Substitutions in a nanobody against a Gongylonema pulchrum R3H domain-containing protein

The starting design was a 120-residue nanobody (VHH), modelled against a largely helical face of an R3H domain-containing protein from Gongylonema pulchrum. Every structure and binding outcome described here was predicted by computation, not measured.

Target sequence: MHKNAKDRHMLLQLEEHMIKLVKDPERNSQKFPAMSSYNRMLVHRVAAFFGLDHNVDQNGTAVVVNKTSHTRLFWTCL

Starting design: QVQLQESGGGLVQPGGSLRLSCTASESIAGIIRIGWYRQISGKERELVARIRLFLDVIDYSDSVKGRFTITRDNTKNTVYLQMNSLKRGDTAVYYCNAFQLKSAKIKDIWGQGTQVTVSS

This is the structural model for those sequences.
């Protein structure tokens, strides 16, 4: 549940990125731009919804999302 | 694999109403988007209405906004399209469509379609 239009807009953009990643047979990962810890939490939550692996890069500022054999959707995880 | 079955199409006068139903053959677990597209004769399929289950966001095409309403009944694995104030330009084959996430892939699932004809 997200409380402002900026967060909602970002979450919907992230959903599109996750769908594009999952549908692209030539990519296994997506690195997102460096961002605040709050915005990284949003990336982590969307990745979790899609059942994608999600880790930070070596600097701890960018989330990297990866496809796995465990990717799945949880209807009620929000 | 999930199968989608449409019903409720038919012939209706301009200004009339129809309700389409789309029932999934099994649980809709893993469905991330579900909704309706239509194909007007001689044109490509176009979005009509869609539920994005990730935030329960509903998208309508501009041509149907305010006239059509999409709803769902999770207990029946069914989505509905209520079509009011129908126009001759709404004549098309209407297809139910779902994106299912399964085993790290999105499956694009289509029903067989139901004809809606708006004619006097």
């Amino acid at each position: 549940m997200h409380k402002n239009a900026k967060d909602r807009h970002m979450l919907l953009q992230l959903e599109e990125h996750m769908i594009k990643l999952v549908k692209d047979p030539e990519r296994n990962s997506q690195k997102f731009p460096a961002m605040s810890s709050y915005n990284r939490m949003l990336v982590h939550r969307v990745a979790a919804f899609f059942g994608l692996d999600h880790n930070v890069d070596q600097n701890g500022t960018a989330v990297v999302v990866n496809k796995t054999s465990h990717t799945r959707l949880f209807w009620t995880c929000l | 694999q999930v199968q989608l079955q449409e019903s409720g199409g038919g012939l209706v006068q301009p200004g009339g109403s129809l309700r389409l139903s789309c029932t999934a053959s099994e649980s809709i677990a893993g469905i991330i988007r579900i909704g309706w597209y239509r194909q007007i004769s001689g044109k490509e399929r176009e979005l009509v209405a869609r539920i994005r289950l990730f935030l329960d966001v509903i998208d309508y095409s501009d041509s149907v906004k305010g006239r059509f309403t999409i709803t769902r009944d999770n207990t029946k694995n069914t989505v509905y399209l209520q079509m009011n104030s129908l126009k001759r330009g709404d004549t098309a084959v209407y297809y139910c469509n779902a994106f299912q996430l399964k085993s790290a892939k999105i499956k694009d699932i289509w029903g067989q379609g139901t004809q809606v004809t708006v004619s006097s």

Residues are numbered sequentially along each chain, not by an antibody scheme. At the start, binder Arg33 (CDR1) and Arg52 (CDR2) formed salt bridges with target Glu15 and Glu16, while binder Ile32 lay against target Ile19, Phe49, Phe50 and Leu73. CDR2 covered target Leu11 and Leu12, CDR3 reached target Val22 and Lys23, and several binder side chains gathered around target Trp75.

Step 1. Ile32Glu in CDR1, with Ser103Gly and Ala104Leu in CDR3, ranked lower than the starting design. No reliable pose emerged. Ile32 had occupied a hydrophobic patch around target Phe49 and Phe50, where burying a carboxylate would probably be costly, although the CDR3 substitutions may have contributed.

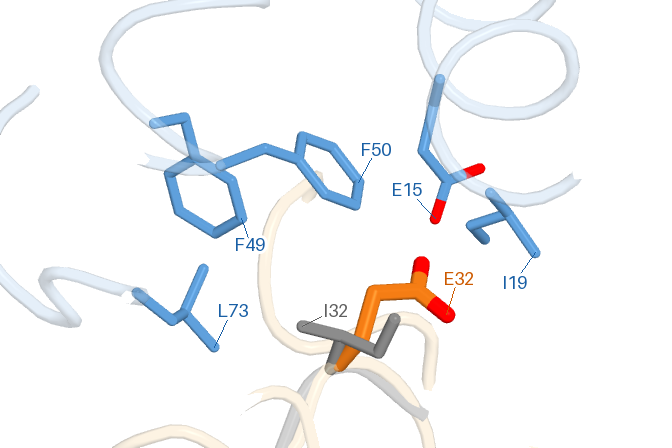
Ile32Glu overlaid on the earlier pose, with the old side chain gray, the new one orange, and target Glu15, Ile19, Phe49, Phe50 and Leu73 blue. In every panel, a dashed line is a polar contact in that particular model; some don't hold up in repeat predictions, and the text doesn't count them.

Step 2. With Phe54Leu and Leu55Ser in CDR2 and Ser103Arg in CDR3, predicted binding improved, and this variant became the current lead. Phe54 had touched target Leu11, Glu15, Val46 and Phe49; the smaller Leu54 met Glu15, Phe49 and Phe50. Ser55 stayed against target Leu11 and Leu12, and Arg103 found no lasting partner. The pose shifted, and binder Val57 gained contact with target Arg8. A slimmer CDR2 may have seated more easily, but no substitution was tested alone.

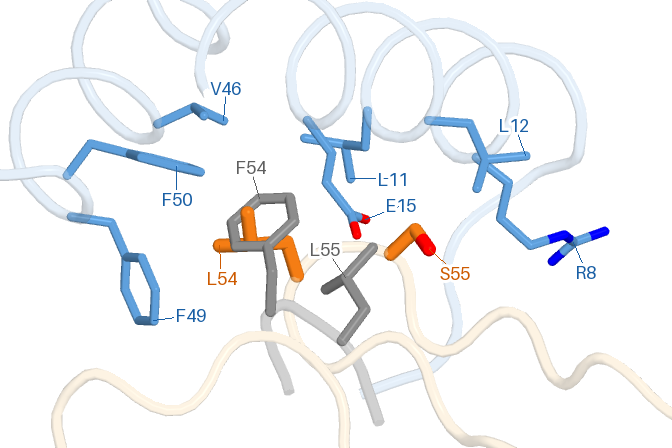
Phe54Leu and Leu55Ser with target Arg8, Leu11, Leu12, Glu15, Val46, Phe49 and Phe50.

Step 3. Arg52Lys in CDR2 and Lys105Arg in CDR3 ranked worse than the current lead. Lys52 still touched target Leu12 but lost the salt bridges to Glu15 and Glu16, while position 105 only grazed the target either way. Arginine's longer reach and branched head probably served the two carboxylates better than lysine's single amine.

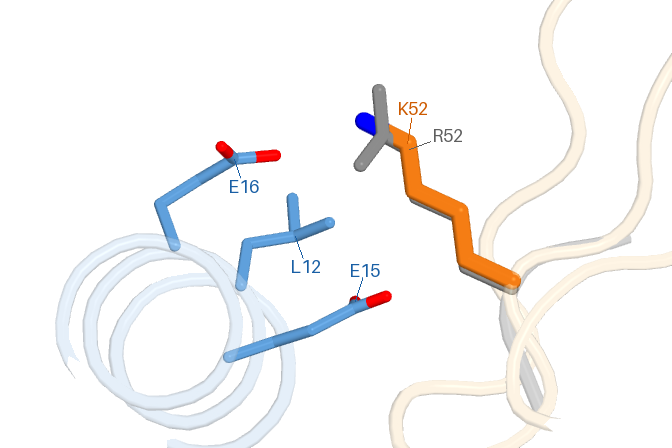
Arg52Lys with target Leu12, Glu15 and Glu16.

Step 4. Asp56Tyr in CDR2 and Arg103Ile in CDR3 sharply reduced predicted binding, leaving no dependable pose. Asp56 had formed a salt bridge with target Lys3, whereas Arg103 had no stable contact to lose. Exchanging a small acid for a bulky ring was a plausible cause, though not an isolated one.

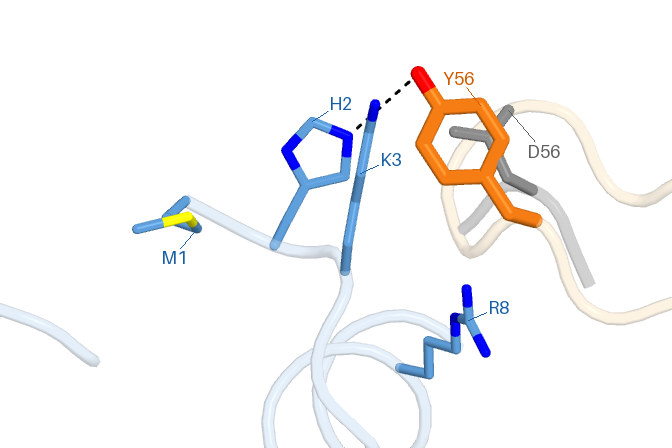
Asp56Tyr with target Met1, His2, Lys3 and Arg8.

Step 5. Arg52Leu, paired with Phe99Arg in CDR3, ranked far lower, and the binder could not be placed with confidence. Leucine could not replace Arg52's salt bridges to target Glu15 and Glu16. Phe99 had only brushed target Ile19 and Lys23, but a positive charge near that lysine may have added to the cost.

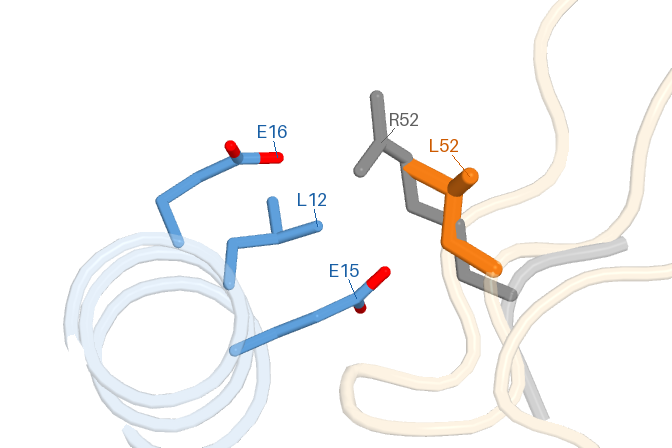
Arg52Leu overlaid on the earlier pose, with target Leu12, Glu15 and Glu16.

Step 6. After Leu101Val and Ala104Gln in CDR3, predicted affinity rose, and both were carried forward. Ala104 had rested on target Thr71. In a shifted pose, Gln104 made a backbone-to-backbone hydrogen bond with target Phe50, bonded to the backbone of Gly51, and lay against Gly51, Leu52 and Lys67. Val101 kept target Phe50 but gave up Val22, and binder Leu54 lost target Glu15 and Phe50. The new hydrogen bonds may have outweighed those losses, though the two substitutions were not separated.

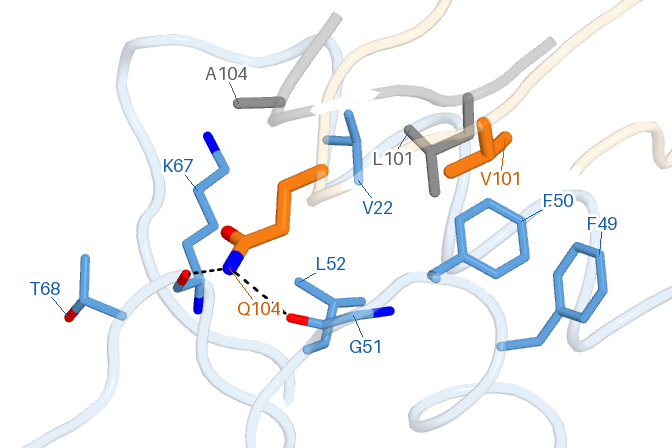
Ala104Gln and Leu101Val with target Val22, Phe49, Phe50, Gly51, Leu52, Lys67 and Thr68.

Step 7. The combination of Ile32Pro, Phe99Leu and Gln104Asn ranked worse. Ile32 had touched target Glu15, Ile19, Phe49 and Phe50, of which proline retained only Phe49. The shorter Asn104 touched target Lys67 and hydrogen-bonded to Thr68 but lost the bonds to Phe50 and Gly51. Leu99, like Phe99, met target Ile19. The pose moved, and new contacts from binder Arg33 and Leu54 apparently did not offset the losses at 32 and 104.

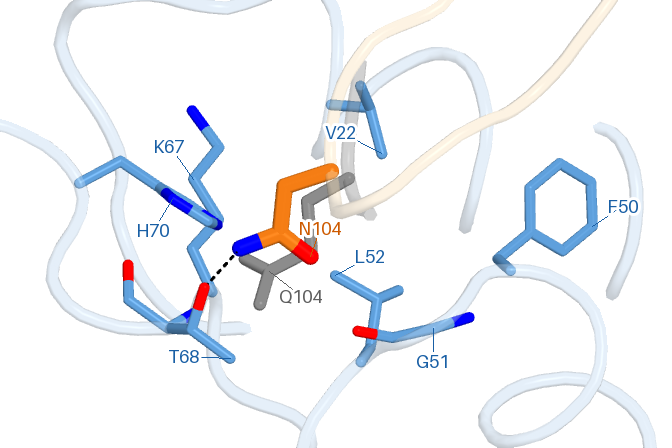
Gln104Asn, with the old binder overlaid on the new pose, near target Phe50, Gly51, Leu52, Lys67 and Thr68.

Step 8. With Ser55Arg alone, predicted affinity fell steeply, and no convincing pose remained. Ser55 had sat against target Leu11. Since leucine had also been accommodated at 55, this nonpolar spot probably rejected arginine's charge or extra length.

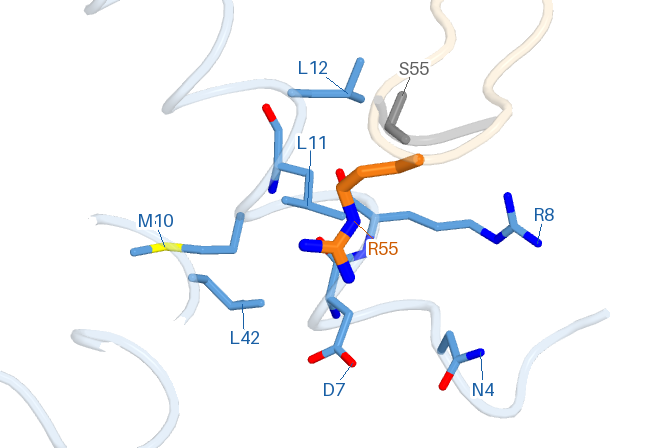
Ser55Arg overlaid on the earlier pose, with target Asp7, Arg8, Met10, Leu11 and Leu12.

Step 9. Arg52Gln together with Ile106Glu in CDR3 ranked far worse, and its placement was uncertain. Glutamine removed a charge facing target Glu15 and Glu16, while glutamate replaced a hydrophobic side chain lying on target Ile19, Val22 and Lys23. Either could have caused the drop.

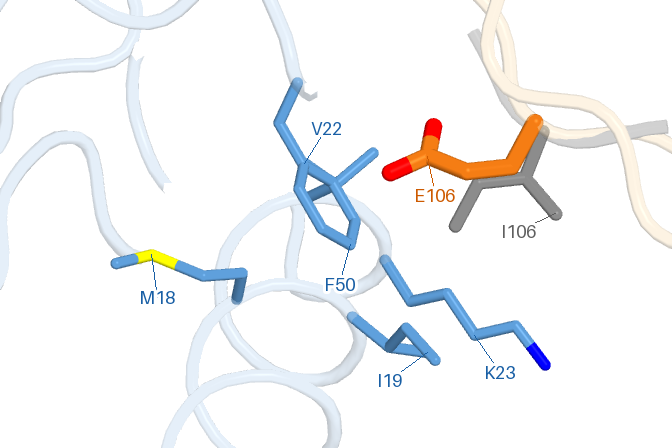
Ile106Glu overlaid on the earlier pose, with target Met18, Ile19, Val22, Lys23 and Phe50.

Step 10. Ile106Leu by itself ranked higher and became the current lead. Leu106 kept target Val22 and Lys23 but released Ile19, and binder Val101 gained target Phe49. Moving the side-chain branch outward preserved the hydrophobic character and may have let CDR3 settle more comfortably.

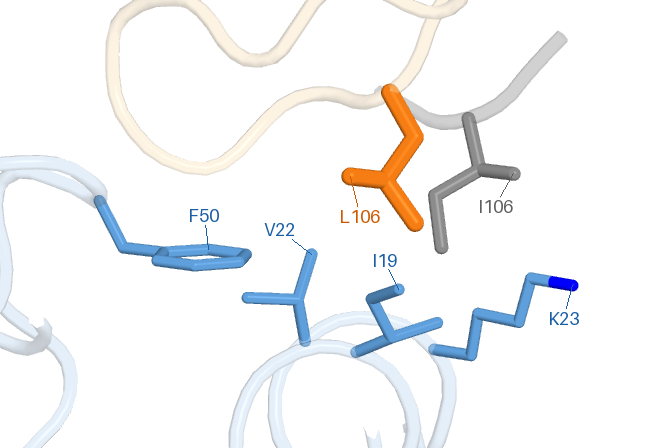
Ile106Leu with target Ile19, Val22, Lys23 and Phe50.

Step 11. Asp56Gly and Val57Ile in CDR2 left predicted binding essentially unchanged and were not kept. Asp56 no longer held a steady target contact, so glycine probably had little to disrupt. Ile57 reached target Leu12 as well as Arg8, without evident benefit.

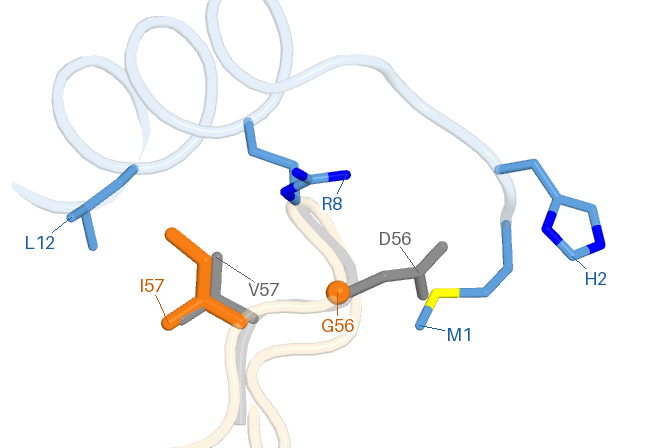
Val57Ile and Asp56Gly with target Met1, His2, Arg8 and Leu12.

Step 12. Ser55Asp, Asp56Gly and Leu106Ile greatly reduced predicted binding, and no trustworthy pose was found. Gly56 had just been tolerated, and Ile106 had served in earlier leads, although restoring it undid a gain. Suspicion therefore fell mainly on Asp55, which would put a charge where serine had met target Leu11 and Leu12.

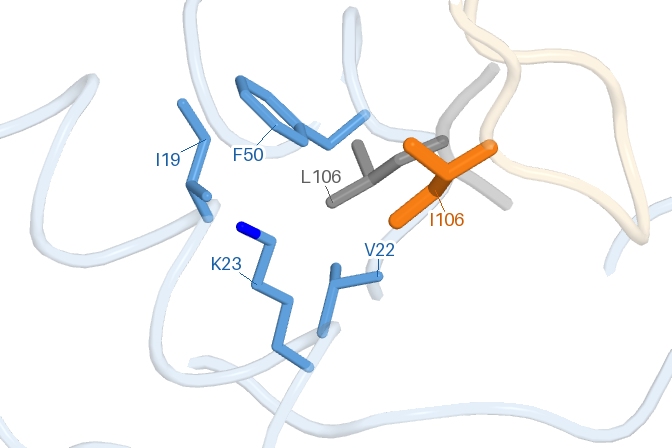
Leu106Ile overlaid on the earlier pose, with target Ile19, Val22, Lys23 and Phe50.

Step 13. Gly30Phe in CDR1 ranked about level with the current lead, which was retained. Glycine and phenylalanine alike only skimmed target Phe49, so the added ring apparently found no useful surface to cover.

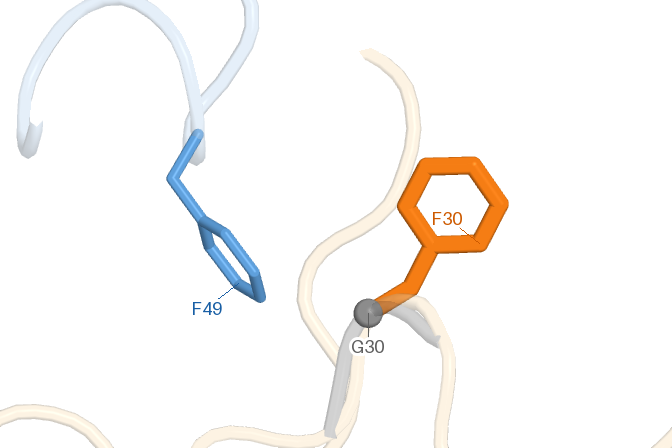
Gly30Phe with target Phe49.

Step 14. Gln104Phe lowered predicted affinity. In the current lead, Gln104 hydrogen-bonded to the backbones of target Phe50, Gly51 and Thr68, and to the Thr68 side chain. Phenylalanine lay against Leu52, Lys67 and Thr68 but made none of those bonds, and binder Val101 lost target Phe49. Nonpolar bulk seemed a poor replacement for polar pairing with these target loops.

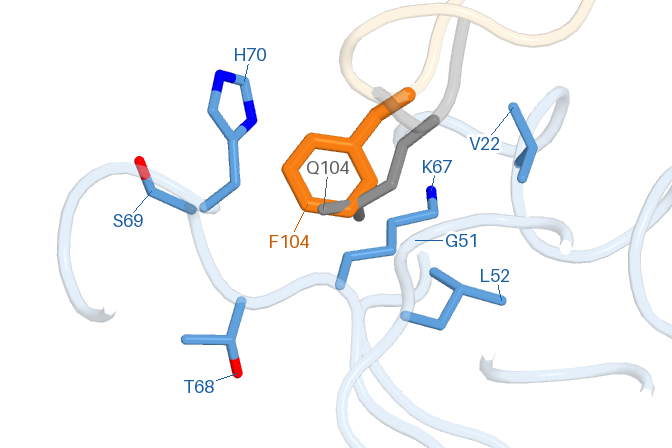
Gln104Phe with target Gly51, Leu52, Lys67 and Thr68.

Step 15. Gly30Ser in CDR1, with Gln100Leu and Lys105Arg in CDR3, made no clear difference to the ranking, and the current lead stood. Position 30 still grazed target Phe49, and 100 and 105 stayed unengaged. Elsewhere, binder Ile32 traded target Ile19 and Phe49 for Glu15, binder Leu106 picked up Ile19, and binder Gln104 lost its backbone bond to Phe50. These changes may have roughly balanced.

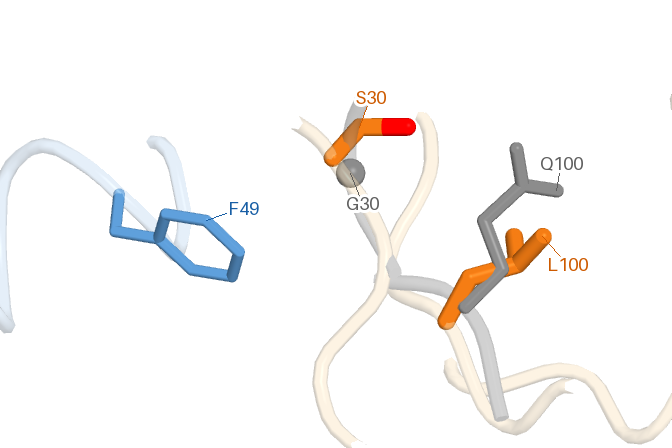
Gly30Ser and Gln100Leu with target Phe49.

Step 16. With Ala29Asp in CDR1 and Lys105Arg, predicted binding was about the same, and neither was adopted. Neither position held a stable target contact before or after. The repeated tolerance of Arg105 also pointed to Arg52Lys as the likely liability in step 3.

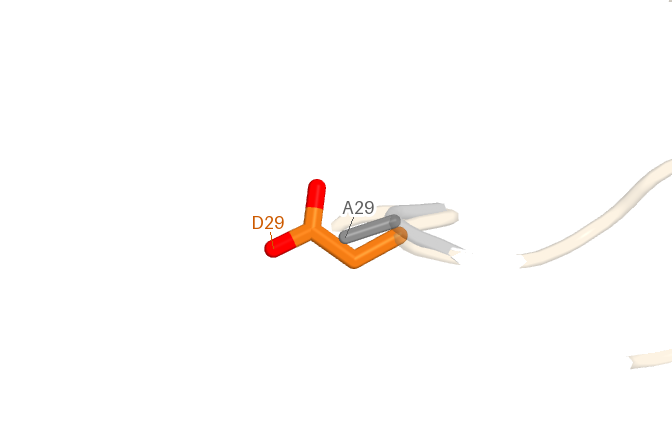
Ala29Asp, with no target residue close enough to be drawn.

The best design was the lead from step 10, carrying Phe54Leu, Leu55Ser, Leu101Val, Ser103Arg, Ala104Gln and Ile106Leu. It ranked far higher than the starting design, and its interface was predicted with moderate confidence.

Final design: QVQLQESGGGLVQPGGSLRLSCTASESIAGIIRIGWYRQISGKERELVARIRLLSDVIDYSDSVKGRFTITRDNTKNTVYLQMNSLKRGDTAVYYCNAFQVKRQKLKDIWGQGTQVTVSS

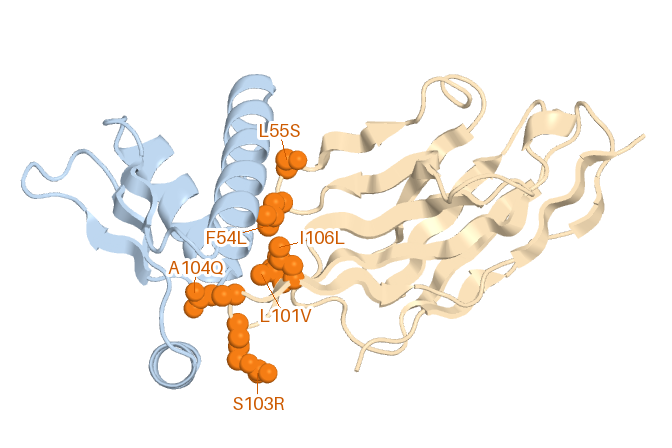
The final complex, with the target pale blue, the binder pale orange and side chains that differ from the start as orange spheres.

Against this target, the predictions favored arginines at binder positions 33 and 52 facing target Glu15 and Glu16, although only 52 was varied. They favored hydrophobic residues (binder Ile32, Leu54, Phe99, Val101 and Leu106) over target Ile19, Val22, Phe49 and Phe50, and a glutamine at 104 to hydrogen-bond with the target backbone around Gly51 and Thr68. A small, uncharged residue at binder 55 suited target Leu11 and Leu12. Designs ranked lower when they replaced binder Arg52 or Gln104 or put a charge at 55. Charges at 32, 99 or 106, proline at 32 and tyrosine at 56 also looked best avoided, though each was seen only alongside other substitutions. The changes tried at binder 29, 30, 100 and 105 offered no predicted gain.